The target is the major tail protein from Aeromicrobium.

Target sequence: MAIKSYIVGPGSLIFGAPGSPEEMAAQITSCTATPSADVGDPVDVLSGEQLPGERTTTWVLEGNFLQDISETGITTYTLDNDGVTVPFVFIPNDVEARSLSGNVIIAATAIGGDVKARANADFEFSCVGTPALGDVAP

Starting nanobody binder, numbered sequentially along the chain: EVQLVESGGGLVQPGGSLRLSCVGSGRGAIYDIAGWYRQAPGQEPEFLARILYSGDTNYADSVKGRFTISRDLAKSTVYLQMDYLKPEDTAVYYCNAFRIRERLFAWGQGTQVTVSS

Predicted complex (target, then binder):
Amino acid sequence: MAIKSYIVGPGSLIFGAPGSPEEMAAQITSCTATPSADVGDPVDVLSGEQLPGERTTTWVLEGNFLQDISETGITTYTLDNDGVTVPFVFIPNDVEARSLSGNVIIAATAIGGDVKARANADFEFSCVGTPALGDVAP
Amino acid sequence: EVQLVESGGGLVQPGGSLRLSCVGSGRGAIYDIAGWYRQAPGQEPEFLARILYSGDTNYADSVKGRFTISRDLAKSTVYLQMDYLKPEDTAVYYCNAFRIRERLFAWGQGTQVTVSS
Repeated sequence: MAIKSYIVGPGSLIFGAPGSPEEMAAQITSCTATPSADVGDPVDVLSGEQLPGERTTTWVLEGNFLQDISETGITTYTLDNDGVTVPFVFIPNDVEARSLSGNVIIAATAIGGDVKARANADFEFSCVGTPALGDVAP
Repeated sequence: EVQLVESGGGLVQPGGSLRLSCVGSGRGAIYDIAGWYRQAPGQEPEFLARILYSGDTNYADSVKGRFTISRDLAKSTVYLQMDYLKPEDTAVYYCNAFRIRERLFAWGQGTQVTVSS
């Protein structure tokens, strides 16, 4: 059995905010879609039996970017769209031509940092629903 | 320079059906990923359905079993068939599309759907 792997990058990250869709790959230093599973409390019933808790899975799109506070920069974008649900497409590697598509809630990110250092910011955008992995058109 | 135009909205009684159309212009406007969203006044946009390049579809739980997304690539058109409509389906319906190779994204202008007796 052959080991299969891929390297993240070069790829793409595109957000579809109303009126201002932007491709952000040039600023992104890391990007990961991360699932998290949770199991609710069991339900006890009068017969003495117990129903198991429900399992739910939530996803976040998280990573880091180099700040850009210009009018069209990624930092400004996250500030302007704080709390807005937007569609996204994440392509970890353009050669593999696989996309992860879904919806995220944009959240404002940090502005500023250490004096004389390149400013970056972590981002963590909650997904609405489960993102889908699919092929990119040739 | 992708442009999307929705049509097919209108007034319908509860339990009724509508079919929305989203016609794309420009090279391969709906070829990669296309989707439908809706927004009621004072609410955040809600994802409804998405169709991928492969033809695979995804639906929000709120509309699964009632709404069906499809497309006709020759006509550059994406459809949303909405069955068994409820008053809570009243909203402006938007289509969107990604053109991944061109790294572009576009929304349509919206079409009003009103479900009331």

Every structure and binding outcome here comes from computation rather than experiment.

The first design combines D32P and I33N in CDR1 with F105W in CDR3, and is predicted to engage the target far less strongly than the starting binder. Originally, the binder's Asp32 hydrogen-bonds to the backbone of target Ala137, Ile33 makes only glancing contact, and Phe105 rests on target Gly16 and Pro87. Proline cannot make that side-chain bond and tryptophan needs more room, but no reliable bound structure emerges to show which matters. The starting binder remains the current lead.

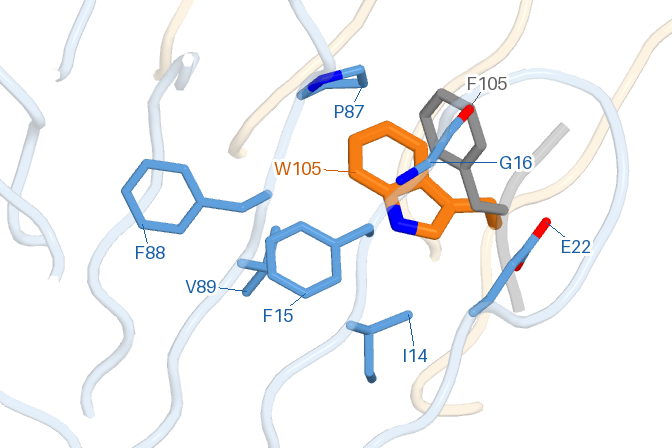
F105W near target Gly16, Pro87 and Val89, with the old side chain gray, the new one orange and target residues blue. These views use one predicted model apiece and draw its polar contacts as dashes; the text follows the consensus of the predictions, so the two can differ.

As a result of D32T and Y53S, predicted affinity decreases sharply. The binder's Tyr53, in CDR2, lies against Asp135, Ala137 and Pro138 at the target's C-terminal end, the stretch that Asp32 also holds. Shortening both side chains may loosen that grip, though the model cannot place this variant with confidence. Neither mutation is kept.

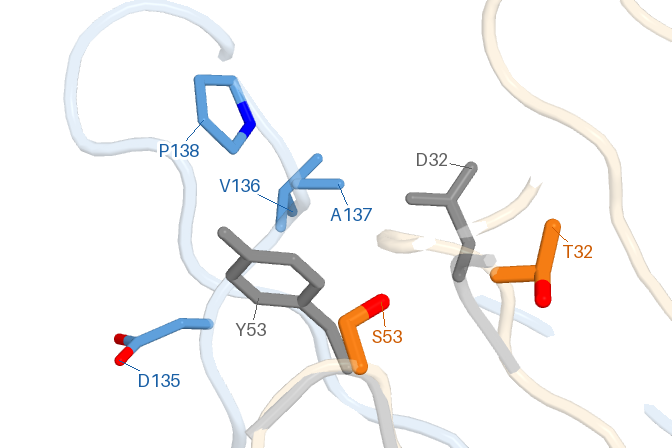
Y53S and D32T, laid onto the earlier pose, beside target Asp135 through Pro138.

As a variant of the current lead, N96Y is predicted to be a stronger binder. At the base of CDR3, Asn96 only brushes target Pro87, whereas tyrosine packs against it. Aromatic rings pair well with proline, which probably explains the gain. The binder's framework Tyr37 also picks up target Thr85 and Val86, while its Arg50 trades packing on target Ser101 for a hydrogen bond to the Thr130 backbone. This design becomes the current lead.

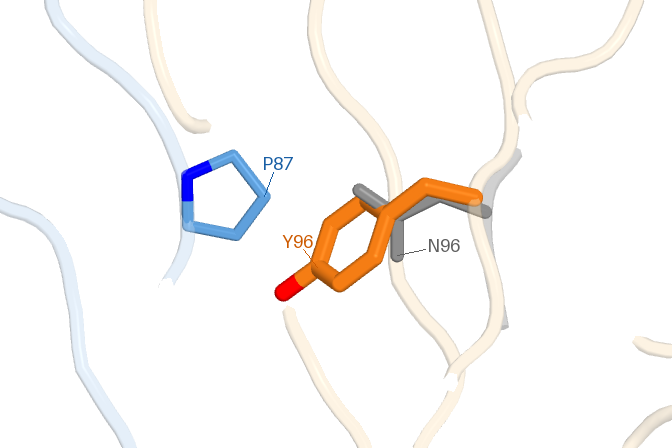
N96Y next to target Pro87.

Variant I33F, modelled against the target, shows a loss in affinity. The ring packs on target Val89 and Ser101, which isoleucine only grazes, and the binder's Phe105 gains contacts too. However, its Phe98 loses target Pro87 and Phe88, and its Tyr31 loses target Ala137. The added bulk seems to fill one gap at its neighbors' expense, and Ile33 stays.

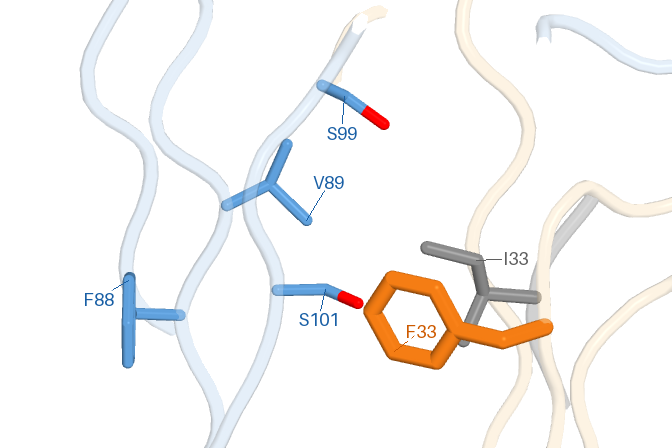
I33F near target Phe88, Val89, Ser99 and Ser101.

Variant I33L is predicted to be affinity-preserving. Like isoleucine, leucine sits just within reach of target Val89 and Ser101. A side chain of the same size and hydrophobicity apparently serves about as well here, and the current lead is unchanged.

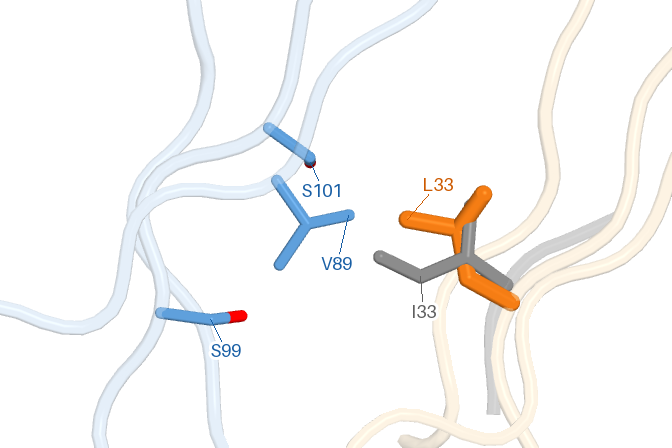
I33L near target Val89, Ser99 and Ser101.

For F98L, the computed effect on binding is strongly unfavorable. The binder's Phe98, in CDR3, covers a hydrophobic patch formed by Ile14, Pro87, Phe88 and Val89 on the target's strands. Leucine is also hydrophobic, but it is smaller and lacks a flat face, and the variant finds no dependable binding position. The patch probably needs the breadth of the ring, so Phe98 is retained.

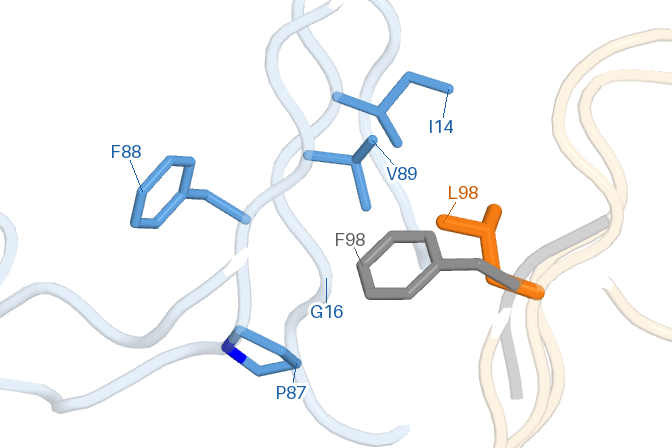
F98L among target Ile14, Pro87, Phe88 and Val89.

The R101Y and E102D variant is predicted to engage the target far less strongly than the current lead. In CDR3, Arg101 lies along target Val136 and Pro138 and hydrogen-bonds to the Ala137 backbone, while Glu102 merely skims target Glu22. Losing arginine's flexible reach is a plausible cause, but the mutations come together and yield no trustworthy complex. Both are dropped.

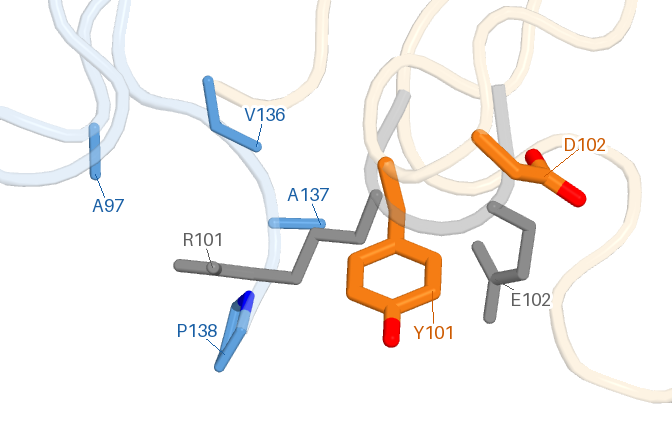
R101Y and E102D, laid onto the earlier pose, with target Ala97, Val136, Ala137 and Pro138.

With Y53R and N58D, both in CDR2, predicted affinity increases. Arg53 keeps only target Ala137 from the tyrosine's contacts, and Asp58 grazes target Thr130 where asparagine grazed Ala132. The binder's Arg50 gains a hydrogen bond to target Ser101, but its Tyr31 and Asp32 lose their packing and hydrogen bond, respectively, at target Ala137. These mixed changes do not clearly explain the gain. Both mutations pass into the current lead.

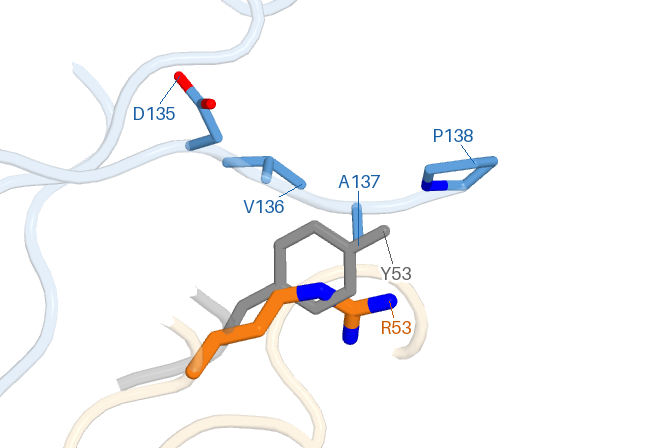
Y53R beside target Asp135 through Pro138.

R50N is predicted to make a much weaker binder. Arg50, in CDR2, hydrogen-bonds to both the backbone and side chain of target Ser101, whereas the shorter asparagine bonds to target Asn103. The binder's Tyr37 loses its own bond to Asn103, and its framework Pro45 comes away from target Val84. Arginine's length and multiple donor groups appear to suit this polar strand, and it stays.

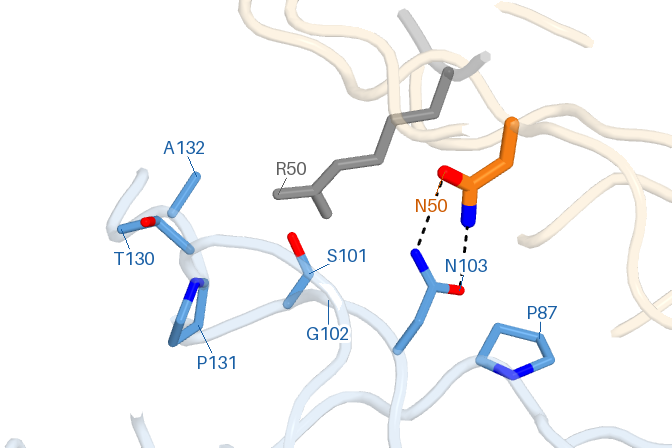
R50N near target Ser101, Gly102, Asn103 and Thr130.

Variant Y96F with F98V shows a large loss in modelled affinity, and no reliable complex forms. Phe96 keeps the kind of ring that packs on target Pro87, losing only a hydroxyl, while Val98 has much less surface to offer the target's hydrophobic patch. The earlier F98L result makes valine the likelier cause, although Y96F is not tested alone. Neither is carried forward.

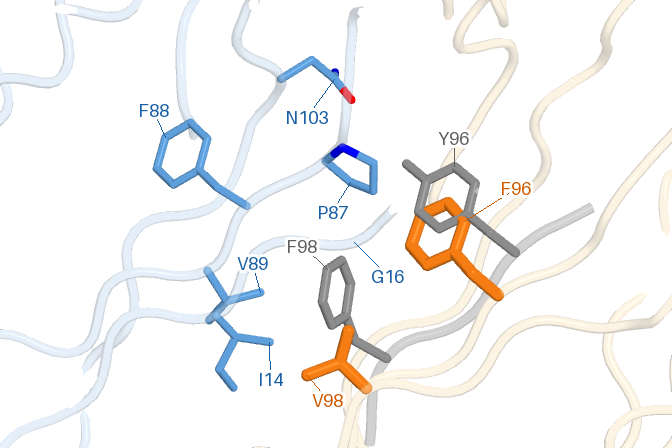
F98V and Y96F near target Ile14, Pro87, Phe88 and Val89.

The combination of I33H and F105L is predicted to be strongly affinity-lowering. His33 packs on target Pro87 and Gly102 instead of brushing Val89 and Ser101, and Leu105 still meets target Gly16 and Pro87. The framework contacts rearrange, with the binder's Tyr37 losing target Val86 and its bond to Asn103. A ring at position 33 or a smaller side chain at 105 could each disturb the fit, and both are set aside.

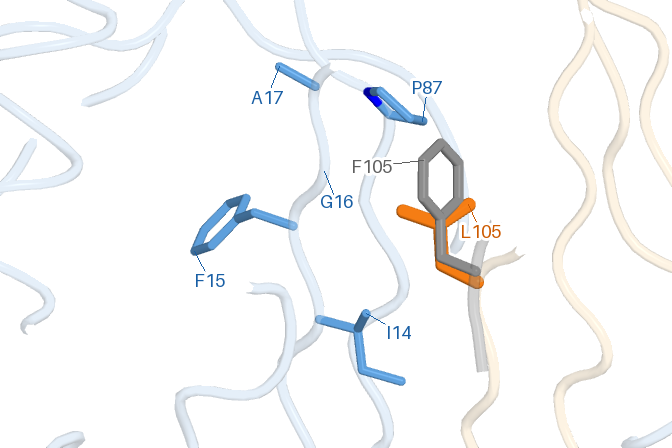
F105L near target Ile14, Phe15, Gly16 and Pro87.

For L52A, the predicted effect on binding is highly unfavorable. Leu52, in CDR2, only lightly touches target Ser101 and Ala132, and alanine makes no consistent contact. So small a change at the interface does not account for the loss; the leucine may help shape its own loop. It remains in the current lead.

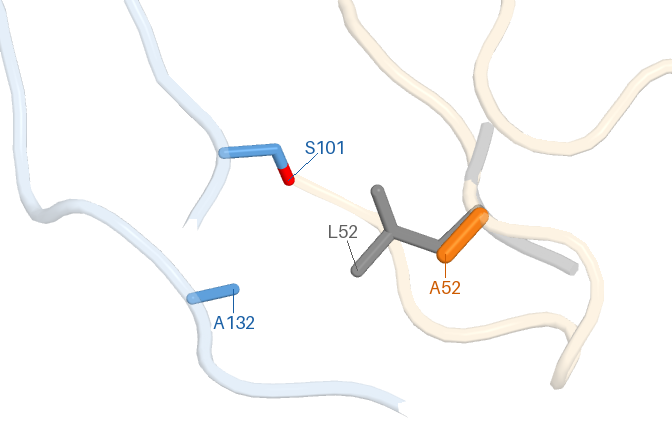
L52A near target Ser101 and Ala132.

The variant carrying R53Y, I100Y and L104S is predicted to engage the target more strongly than the current lead. The restored Tyr53 spans target Asp135, Val136 and Ala137, and the binder's Asp32 regains its backbone hydrogen bond there. In CDR3, Tyr100 keeps target Ile91 and Val136 but gives up Val89, and Ser104 grazes target Ile14, which leucine did not steadily reach. The binder's Arg103 and Phe105 add packing on target Ile91 and Ile14, respectively, while its Phe98 loses target Pro87 and Phe88. Better coverage of these nonpolar surfaces may underlie the gain, though no single mutation can be credited. All three join the current lead.

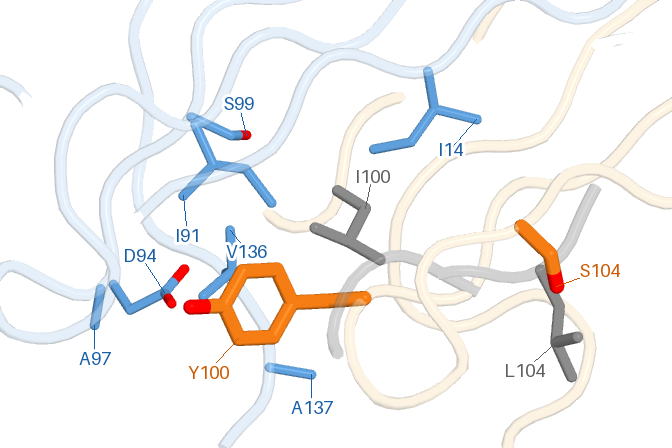
I100Y and L104S near target Ile14, Ile91, Asp94 and Val136.

As a result of D32I, predicted affinity decreases. Isoleucine cannot make the aspartate's hydrogen bond to target Ala137; it packs on target Val136 and bonds to Ser101 through its own backbone. The binder shifts, bringing its Tyr31 onto the target's C-terminal end but costing Tyr37 and Pro45 some framework contacts. Asp32 may help keep the binder in register, and it is retained.

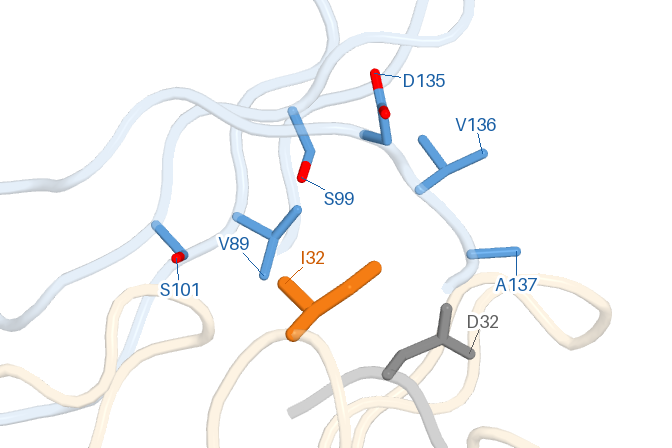
D32I near target Val89, Ser101, Val136 and Ala137.

Together, D32L, I33L and R103L are predicted to give a far weaker binder, with no convincing bound structure. The binder's Arg103, in CDR3, hydrogen-bonds to target Ser12, packs on Ile14 and Ile91, and forms a salt bridge with Asp94. Leucine could offer only the packing. Since I33L was neutral in an earlier lead, suspicion falls on the polar groups lost at positions 32 and 103. None of the mutations is kept.

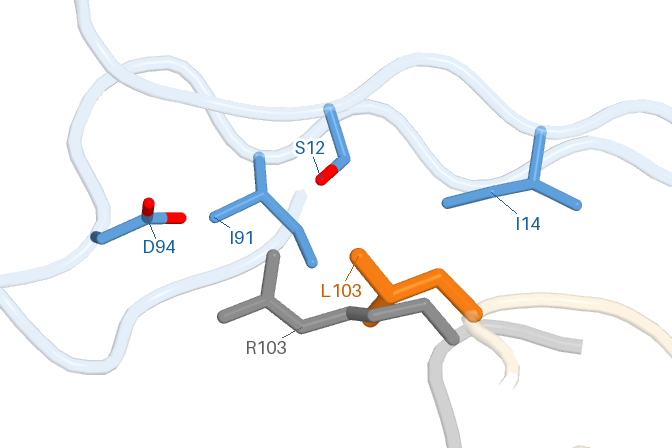
R103L, laid onto the earlier pose, with target Ser12, Ile14, Ile91 and Asp94.

Variant R50H with Y53T and S104G shows a loss in computed affinity. His50 drops the hydrogen bonds to target Ser101 and only brushes Asn103, Thr53 scarcely reaches target Ala137, and Gly104 grazes target Ile14 as serine did. The binder's Asp32 also loses its bond, while its Tyr100 gains one to target Ser99. The thinner CDR2 contacts are the likeliest explanation, and the current lead stands.

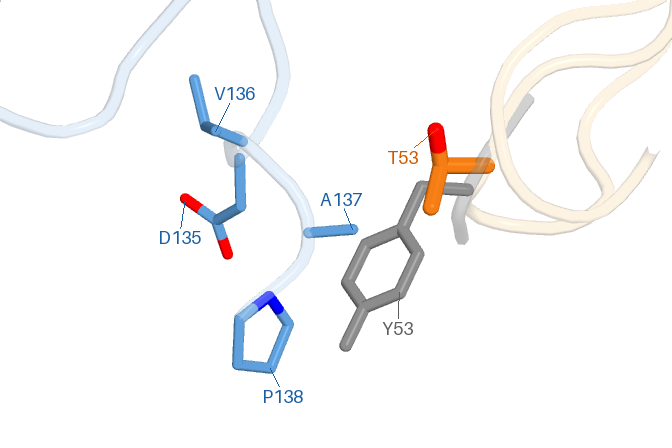
Y53T beside target Asp135 through Pro138.

The pair F98L and Y100I is predicted to be sharply affinity-lowering. Leu98 keeps target Val89 but loses Ile14, while Ile100 meets target Ile91 and Val136 just as tyrosine does. The binder's Tyr53 also loses target Asp135 and Val136. Because F98L alone caused a large predicted loss earlier, it probably contributes here too. Both aromatic residues stay.

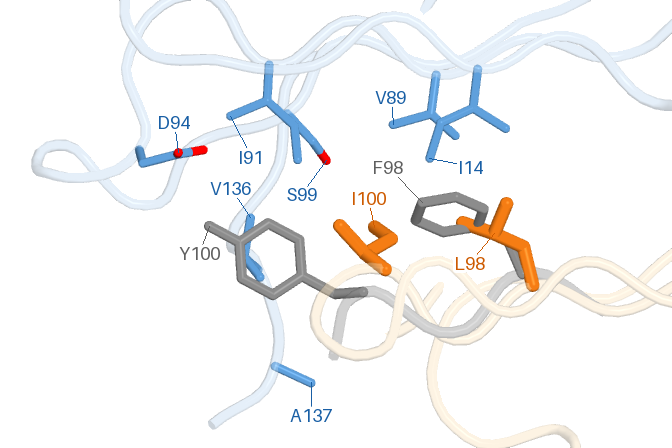
Y100I and F98L near target Ile14, Val89, Ile91 and Val136.

For Y96L with R103S, the predicted effect on binding is strongly unfavorable. Leu96 still packs on target Pro87, but Ser103 retains only target Ile14, giving up Ile91, the Ser12 hydrogen bond and the Asp94 salt bridge. The binder's Arg50 also loses a bond to target Ser101. The missing charge and reach at position 103 are a plausible cause, though losing the ring at 96 may add to it. Neither mutation is adopted.

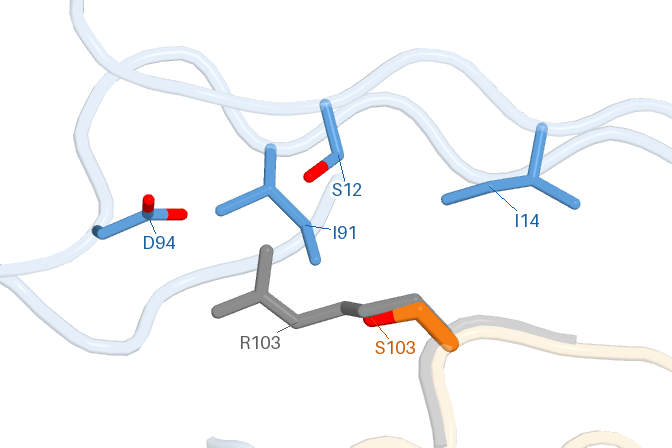
R103S near target Ser12, Ile14, Ile91 and Asp94.

The best design overall is the lead formed by R53Y, I100Y and L104S. It differs from the start by N58D, N96Y, I100Y and L104S, has a confidently modelled interface, and is predicted to bind far more strongly than the starting nanobody.

Final sequence: EVQLVESGGGLVQPGGSLRLSCVGSGRGAIYDIAGWYRQAPGQEPEFLARILYSGDTDYADSVKGRFTISRDLAKSTVYLQMDYLKPEDTAVYYCYAFRYRERSFAWGQGTQVTVSS

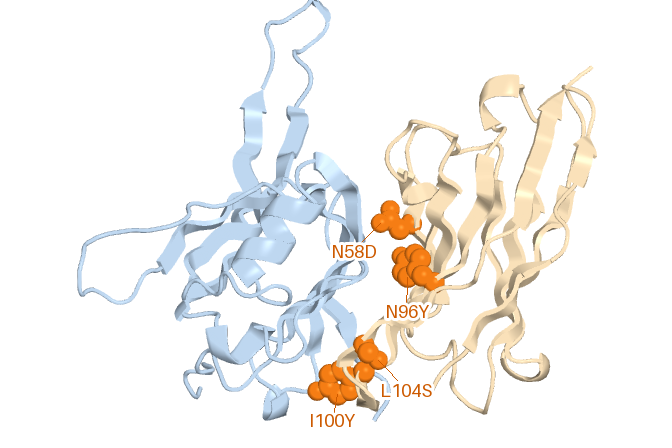
The whole final complex, with the target pale blue, the binder pale orange and side chains that differ from the start as orange spheres.

Against this target, the predictions favor aromatic side chains over the hydrophobic strand surface formed by its Ile14, Pro87, Val89 and Ile91. The binder's Tyr96 and Phe98 have the clearest support, each from a single mutation. Its Tyr100 and Phe105 extend that cover, although their separate contributions are not isolated. Framework residues Tyr37, Pro45, Phe47 and Trp107 complete the contact and stay unmutated throughout.

Around this surface, the predictions favor long, charged side chains: binder Arg50 for target Ser101, and binder Arg103 for target Ser12 and Asp94. At the target's C-terminal end, they favor aspartate at binder position 32 and a large residue at 53, where tyrosine and arginine both appear in improved designs. They argue against shrinking the binder's Phe98, Arg50 or Leu52, making its position 32 hydrophobic, or putting a ring at 33, where isoleucine or leucine suffices.